Side chain swaps in a minibinder for a Brucella NTF2 family protein

The starting design is a 72-residue helical minibinder that rests its third and fourth helices and its tail against the target, a nuclear transport factor 2 family protein from Brucella.

Target: MTSDSKITREIVERFHNAFEQHRPEDLDDLIGDGCVLENTAPAPDGTLYEGREACLTFWKGVASSANLVFKAEEISAIDDRGIIRWQLCWSEHEADRVRGVNIMRVRDGKIVEGLGYVKGADVPIVNRRSPLIAIQDFAAACRRNRAPARGREAKMINKAGYTRIEATSGTVL

Starting design: SEELEALIDDLREQVDQGNYEEAIQALRDFAKQSKNPEDVIEAAQALSEMLREKGAGDDVNEVIRVLVQFGY

Structure prediction before any mutation:
């Protein structure tokens, strides 16, 4: 691990610990003047916070919230890029949690970029039509004279009978 | 706060009447206007519990989506 990777890891670990320990004041020394935060919500881009003060105001609000429990699943770093896989829990109930990942950048011992992503919530599946009809439609669309569409949306995943209104704030299911 | 207590009372009434979408929308509206994250979290916790008591576990996913914004 390079010296930059060690510094990056230490900074993002201290960042995470501020939330786990509910110590918003520990953030004051971690955030750089030009910091940019792309929040986990709303879809598709997330709210953009620009500058140290905007980022600190948001992050301190979250860190101060004693009813939120943050847990780190993994913290890793390569050079100036840190990755935090995390869980946010708000009760003892197993379903009262969301899992996410932050992609961080550290410059001069300070966080200058935070990009937040979350796993989407489940979408109810309502089988109002035969799955065989849906499978047949998909197979017909994949006839041999079509090249696989790189980046083609998986419209067949949104099966008949389900409305995907208000798809997840950070992810389309 | 008085706003939070009023919201929680409204949430309970809506859920008791089976108006789950209306309750979820009230939480969304509160989350947009509130400047106190702790109030939003408390309201979300309360609504999730109310929905579970009614067996509306799938509707709890919509509450989770309100709390996604509190990821760091």
């Amino acid at each position: 691990m390079t010296s930059d990777s060690k510094i990056t890891r230490e900074i993002v670990e201290r960042f995470h610990n501020a939330f786990e320990q509910h110590r918003p004041e520990d953030l004051d020394d971690l955030i750089g003047d030009g910091c940019v935060l792309e929040n986990t919500a709303p879809a598709p881009d997330g709210t953009l916070y620009e500058g140290r003060e905007a980022c600190l105001t948001f992050w301190k609000g979250v860190a101060s919230s004693a009813n939120l429990v943050f847990k780190a699943e993994e913290i890793s770093a390569i050079d100036d890029r840190g990755i935090i896989r995390w869980q946010l829990c708000w009760s003892e109930h197993e379903a009262d949690r969301v899992r996410g990942v932050n992609i961080m950048r550290v410059r001069d011992g300070k966080i200058v970029e935070g990009l937040g992503y979350v796993k989407g919530a489940d979408v109810p599946i309502v089988n109002r039509r035969s799955p065989l009809i849906a499978i047949q439609d998909f197979a017909a669309a994949c006839r041999r004279n079509r090249a696989p569409a790189r980046g083609r949306e998986a419209k067949m995943i949104n099966k008949a009978g389900y409305t995907r209104i208000e798809a997840t704030s950070g992810t389309v299911l | 706060s008085e706003e939070l207590e009023a919201l929680i009372d409204d949430l309970r009434e809506q859920v008791d009447q089976g108006n789950y979408e209306e309750a979820i929308q009230a939480l969304r509206d509160f989350a947009k206007q509130s400047k106190n994250p702790e109030d939003v979290i408390e309201a979300a916790q309360a609504l999730s519990e109310m929905l579970r008591e009614k067996g509306a576990g799938d509707d709890v996913n919509e509450v989770i989506r309100v709390l996604v914004q509190f990821g760091y």

Helix 3 runs past the target's Ser65, Asn67, Leu68 and Trp90, helix 4 meets its Thr40, Trp90 and Val118, and the tail enters an aromatic pocket. All structures and outcomes here are computed, with nothing measured in a lab. Swapped residues always belong to the binder, and each candidate is built on and compared with the running best, initially the starting design.

Candidate 1. Arg65 lies against the target's Ala121, while Tyr72 fills the pocket and hydrogen-bonds to the target's His16. Do R65W and Y72V tend to improve or spoil binding? Prediction: They tend to spoil it. Trp65 adds contact with the target's Gly120, but Val72 keeps only the pocket's Phe15, Phe19 and Phe70 and loses the side chain and backbone hydrogen bonds. That poorer anchoring may be responsible, though neither swap is isolated.

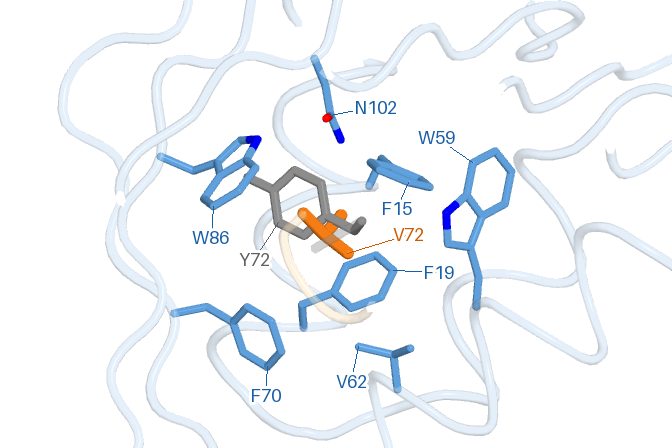
Y72V near the target's Phe15, Phe19 and Phe70, with the old side chain gray, the new one orange and target residues blue. Here and below, any dashes link polar atoms that lie close in one sampled model; some don't hold up in repeat predictions, and the text doesn't count them.

Candidate 2. Pro37, in helix 3, grazes the target's Gly61 and Ser65. Is P37I a gain-of-affinity swap? Prediction: Yes, affinity improves greatly. Ile37 settles against the target's Gly61 and Val62. Glycine leaves an open patch on a helix, which the larger hydrophobic side chain probably covers well. This becomes the running best.

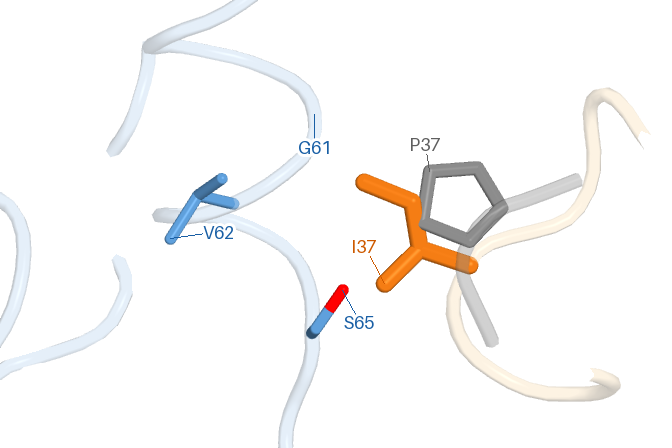
P37I beside the target's Gly61, Val62 and Ser65.

Candidate 3. In the tail, Gly71 only brushes the target, and Tyr72 occupies the pocket. Any binding penalty from G71A with Y72P? Prediction: Yes, a large one. Ala71 meets the target's Thr40 and Trp86. Pro72 touches the pocket's Phe19, Phe70 and Trp86 and keeps the backbone hydrogen bond to the target's Asn102. Both swaps restrict the backbone, which may strain the tail.

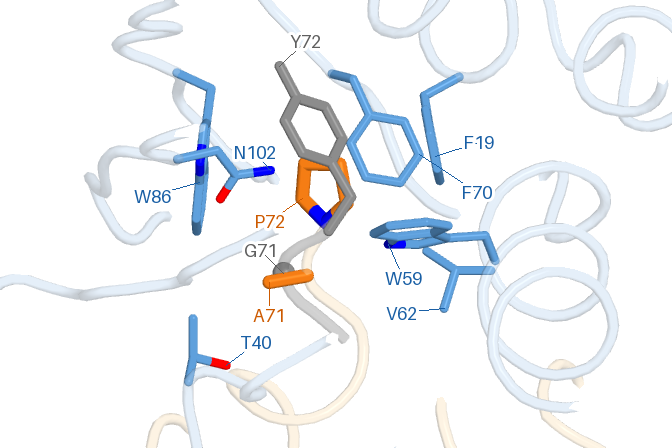
G71A and Y72P near the target's Phe19, Thr40, Phe70 and Trp86.

Candidate 4. In helix 3, Glu38 hydrogen-bonds to the target's Ala66 and Asn67, and Gln45 to the backbone of its Trp90. Should I prioritize E38P with Q45I? Prediction: Yes, binding rises. Pro38 contacts the target's Gly61, Ile45 lies on its Asn67 and Trp90, and the binder's Ile37 and Phe70 both reach target Phe58. Nonpolar packing seems to outweigh the lost hydrogen bonds. Both swaps join the running best.

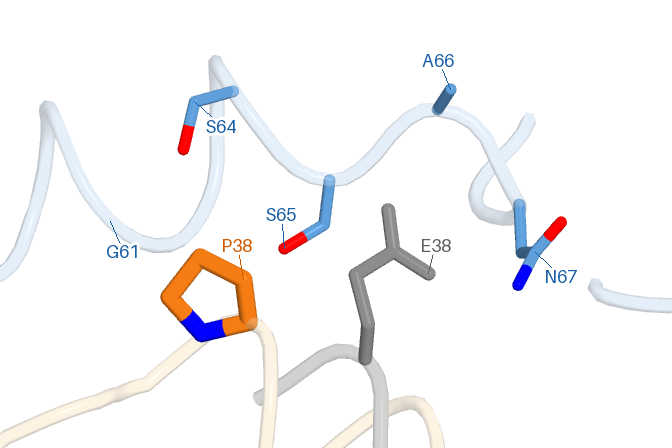
E38P beside the target's Gly61, Ser65, Ala66 and Asn67.

Candidate 5. Pro38 sits on the target's Gly61, and Tyr72 is in the pocket. True or false: P38V with Y72T would favor binding. Prediction: False; it would strongly disfavor it. Val38 hardly reaches the target, and Thr72 packs against only the pocket's Phe19 and Phe70. A polar side chain may suit these rings poorly, but either swap could be at fault.

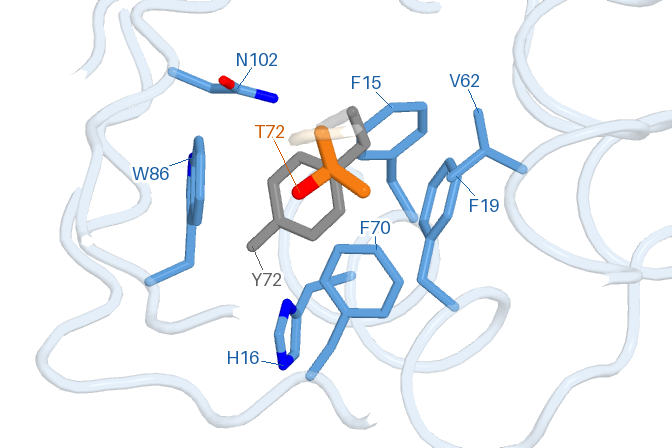
Y72T among the target's Phe15, Phe19, Phe70 and Trp86.

Candidate 6. Ile41 touches the target's Ser65 and Leu68, while Ile45 and Leu67 flank its Trp90. Does the version with I41V, I45Y and L67D have improved binding? Prediction: No, binding declines sharply. The binder shifts, and although Val41 keeps its partners, Tyr45 moves to the target's Ser91 and Asp67 leaves Trp90. Replacing hydrophobic cover on that ring with a charge is a plausible cause.

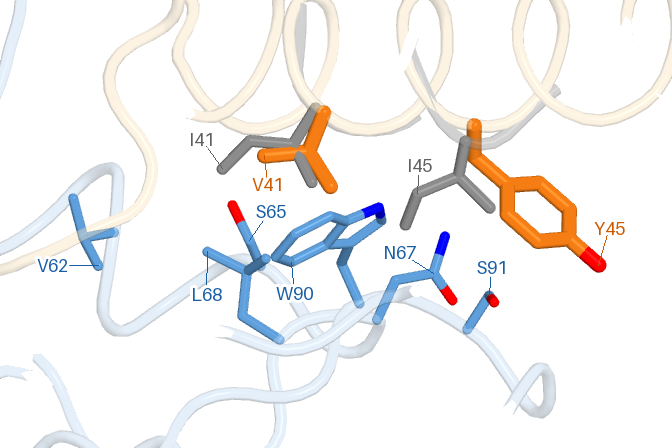
I41V and I45Y near the target's Ser65, Leu68, Trp90 and Ser91.

Candidate 7. Ile41 rests on the target's Ser65 and Leu68, and Arg52 lies against its His93 while forming a salt bridge with its Asp96. Do I41L and R52K help or hurt binding? Prediction: They hurt it badly. Leu41 loses Ser65, Lys52 keeps the salt bridge but loses His93, and the binder's Glu49 comes close to the like-charged Asp96. Side chain shape, and not just charge or greasiness, appears to matter.

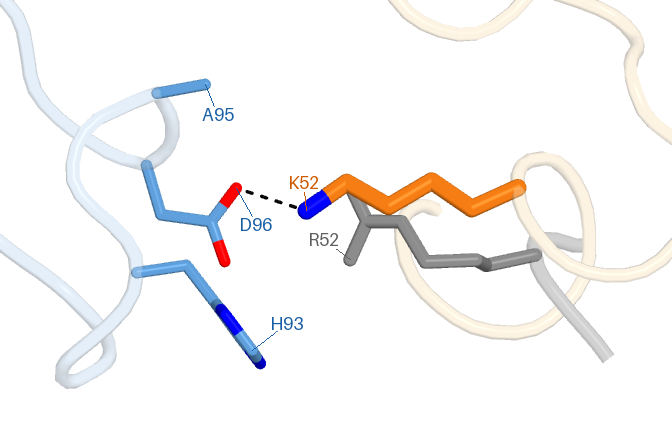
R52K beside the target's His93, Ala95 and Asp96.

Candidate 8. Pro38 contacts the target's Gly61, Ile64 its Trp90, and Tyr72 the pocket. Do P38H, I64Y and Y72W bring a gain in affinity? Prediction: No, they reduce it greatly. No reliable bound arrangement emerges, so contacts cannot explain the result. Three bulkier side chains may simply crowd the interface.

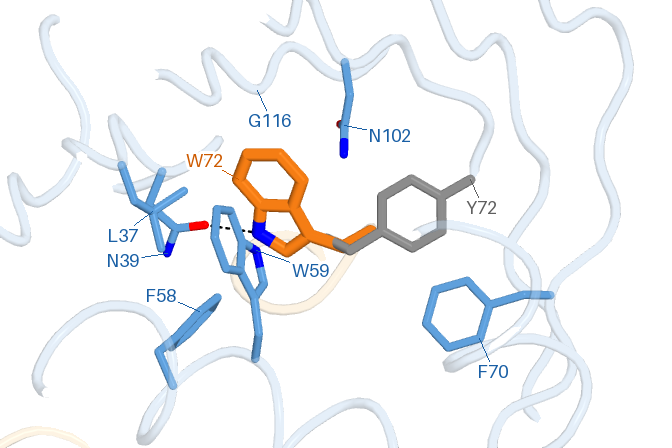
Y72W with the target's Phe58, Trp59, Phe70 and Asn102.

Candidate 9. The hydroxyl of Tyr72 hydrogen-bonds to the target's His16. Any binding penalty from Y72F? Prediction: Yes, a large one. Phe72 keeps the same packing partners and backbone hydrogen bonds, losing only the bond to His16. A ring reaching this deep may need a hydroxyl to satisfy the histidine it covers.

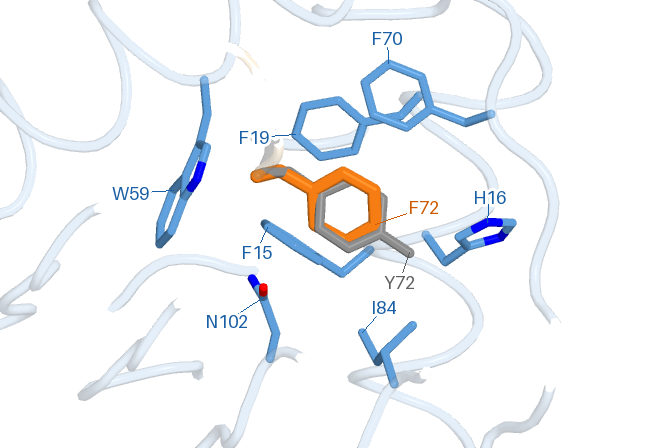
Y72F among the target's Phe15, His16, Phe19 and Trp59.

Candidate 10. Pro38 touches the target's Gly61, and the binder's Phe70 lies on the target's Phe58 and Val62. Is P38Q with F70I worth prioritizing? Prediction: No, binding falls steeply. Gln38 still meets Gly61, but Ile70 loses both partners and the binder shifts. Isoleucine probably cannot span the hydrophobic surface that the ring covered, though the swaps are not separated.

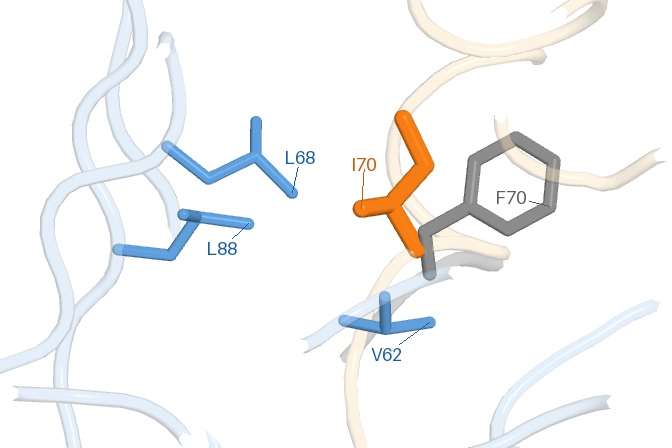
F70I near the target's Val62, Leu68 and Leu88, with the old binder laid onto the new pose.

Candidate 11. Ile45 and Leu67 contact the target's Trp90, and Val68 its Val118. True or false: I45F, L67M and V68T together would favor binding. Prediction: False; they would disfavor it. Met67 and Thr68 keep the old contacts, but Phe45 moves to the target's Ser91, and the binder's Phe70 loses target Phe58 and Val62. As with tyrosine, a ring at 45 may fit poorly.

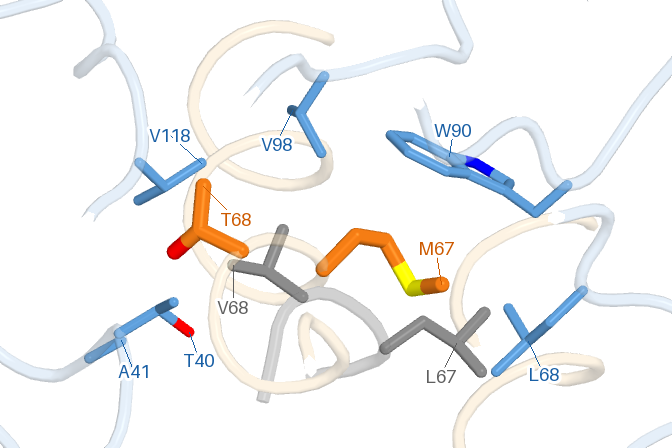
V68T and L67M near the target's Thr40, Trp90 and Val118.

Candidate 12. Ala31 and Glu53 make no lasting contact with the target, while Val68 touches its Val118 and bonds through the backbone to its Thr40. Do A31V, E53A and V68L improve binding? Prediction: No, binding is about on a par. Val31 and Ala53 stay clear of the interface. Leu68 additionally reaches the target's Val98, apparently too little to matter here. The running best stands.

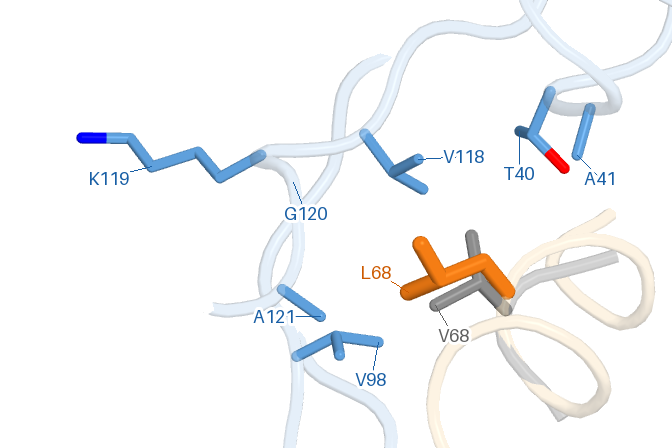
V68L beside the target's Thr40, Val98 and Val118.

Candidate 13. Tyr72 still fills the pocket and bonds to the target's His16. Does Y72P alone tend to improve or spoil binding? Prediction: It seems to do neither, and is not carried forward. Pro72 touches the pocket's Phe19, Phe70 and Trp86 and keeps the backbone bond to target Asn102. Perhaps its rigidity offsets the lost contacts, and unlike phenylalanine it stops short of His16. This casts suspicion on G71A in candidate 3, although the background differed.

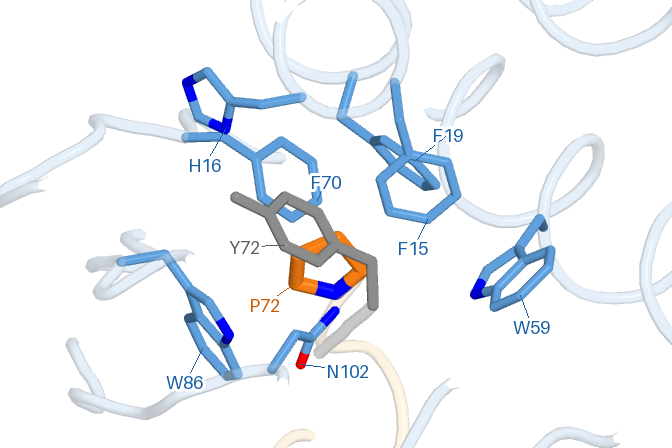
Y72P among the target's His16, Phe19, Phe70 and Trp86.

Candidate 14. Arg65 now only skims the target's Ala121, Val68 meets its Val118, and Tyr72 holds the pocket. Are R65E, V68L and Y72P a gain-of-affinity combination? Prediction: Yes, affinity improves. Glu65 remains peripheral, Leu68 spans the target's Val98, Val118 and Gly120, and Pro72 sits as in candidate 13. The last two swaps appeared separately in neutral candidates, so the gain may come from combining them or from the charge reversal. All three join the running best.

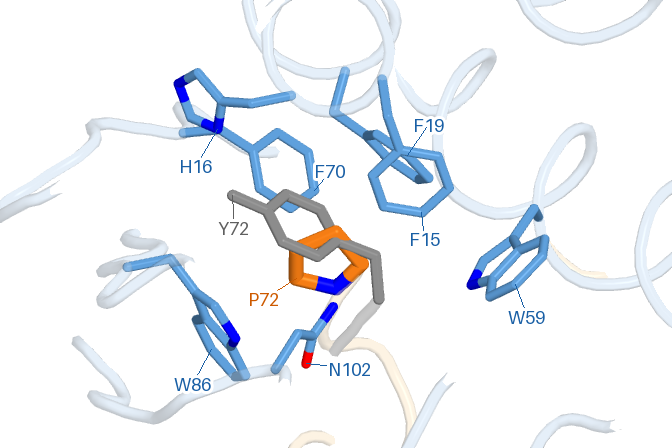
Y72P near the target's Phe19, Phe70, Trp86 and Asn102.

Candidate 15. Glu42, in helix 3, makes only glancing contact with the target's Asn67. Any binding penalty from E42F? Prediction: Yes, a penalty. Phe42 comes no closer to packing on Asn67, and the binder shifts. The contacts offer little explanation, though a hydrophobic ring may be out of place at this polar edge.

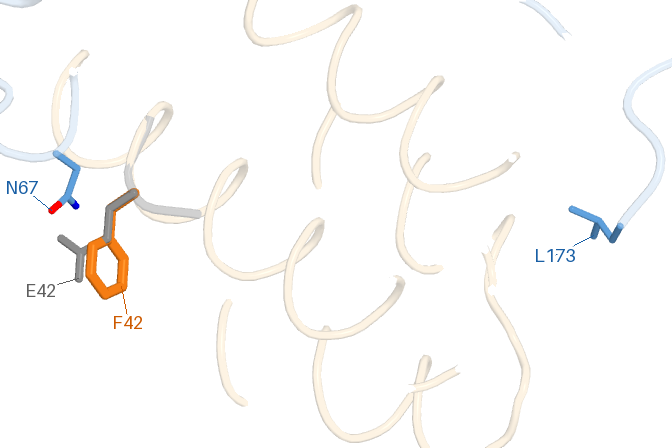
E42F with the target's Asn67 and Leu173.

Candidate 16. Arg52 engages the target's His93 and Asp96, and Gly71 lightly touches its Phe58, Val62, Trp86 and Leu88. Should I prioritize R52Y with G71Y? Prediction: No, binding falls steeply. The model finds no dependable placement for the binder. Tyrosine cannot form the salt bridge at 52 and may be too bulky at 71, but either explanation is conjecture.

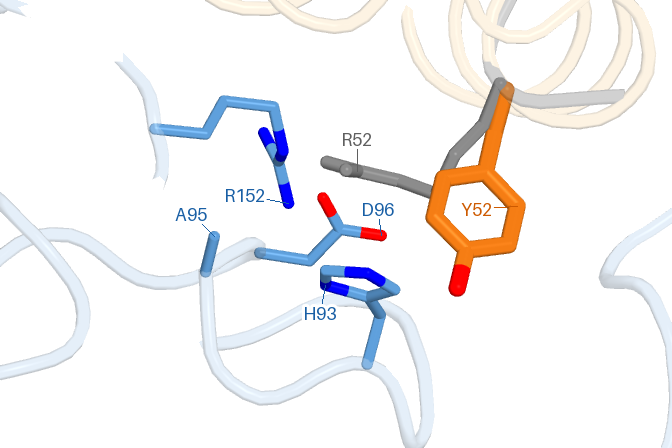
R52Y near the target's His93 and Asp96, with the variant laid onto the earlier design's pose.

The overall best is candidate 14, carrying P37I, E38P, Q45I, R65E, V68L and Y72P. It is predicted to bind far better than the start, with a confidently modelled interface.

Final design: SEELEALIDDLREQVDQGNYEEAIQALRDFAKQSKNIPDVIEAAIALSEMLREKGAGDDVNEVIEVLLQFGP

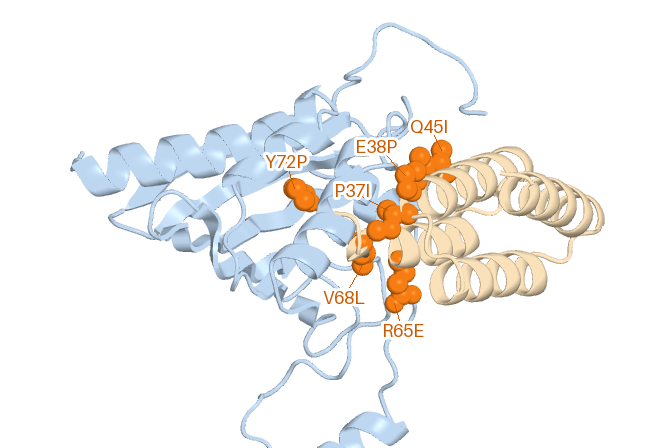
The final complex, with the target pale blue, the binder pale orange and side chains that differ from the start as orange spheres.

For this target, the predictions favor compact hydrophobic side chains along helix 3. Ile37, the clearest single gain, covers the target's Phe58, Gly61 and Val62, with Pro38 alongside and Ile41 on target Ser65 and Leu68. The binder's Ile45, Ile64 and Leu67 surround the target's Trp90, while Arg52 supplies both a charge for its Asp96 and contact with its His93.

In helix 4 and the tail, the predictions favor leucine at 68 over the target's Val98 and Val118, phenylalanine at 70, and a retained glycine at 71. Position 72 takes either tyrosine, which bonds to target His16, or the compact proline. They disfavor phenylalanine at 42 or 72. With less certainty, because these swaps came in groups, they also disfavor rings at 45, aspartate at 67, valine, threonine or tryptophan at 72, and replacing Ile41 or Arg52.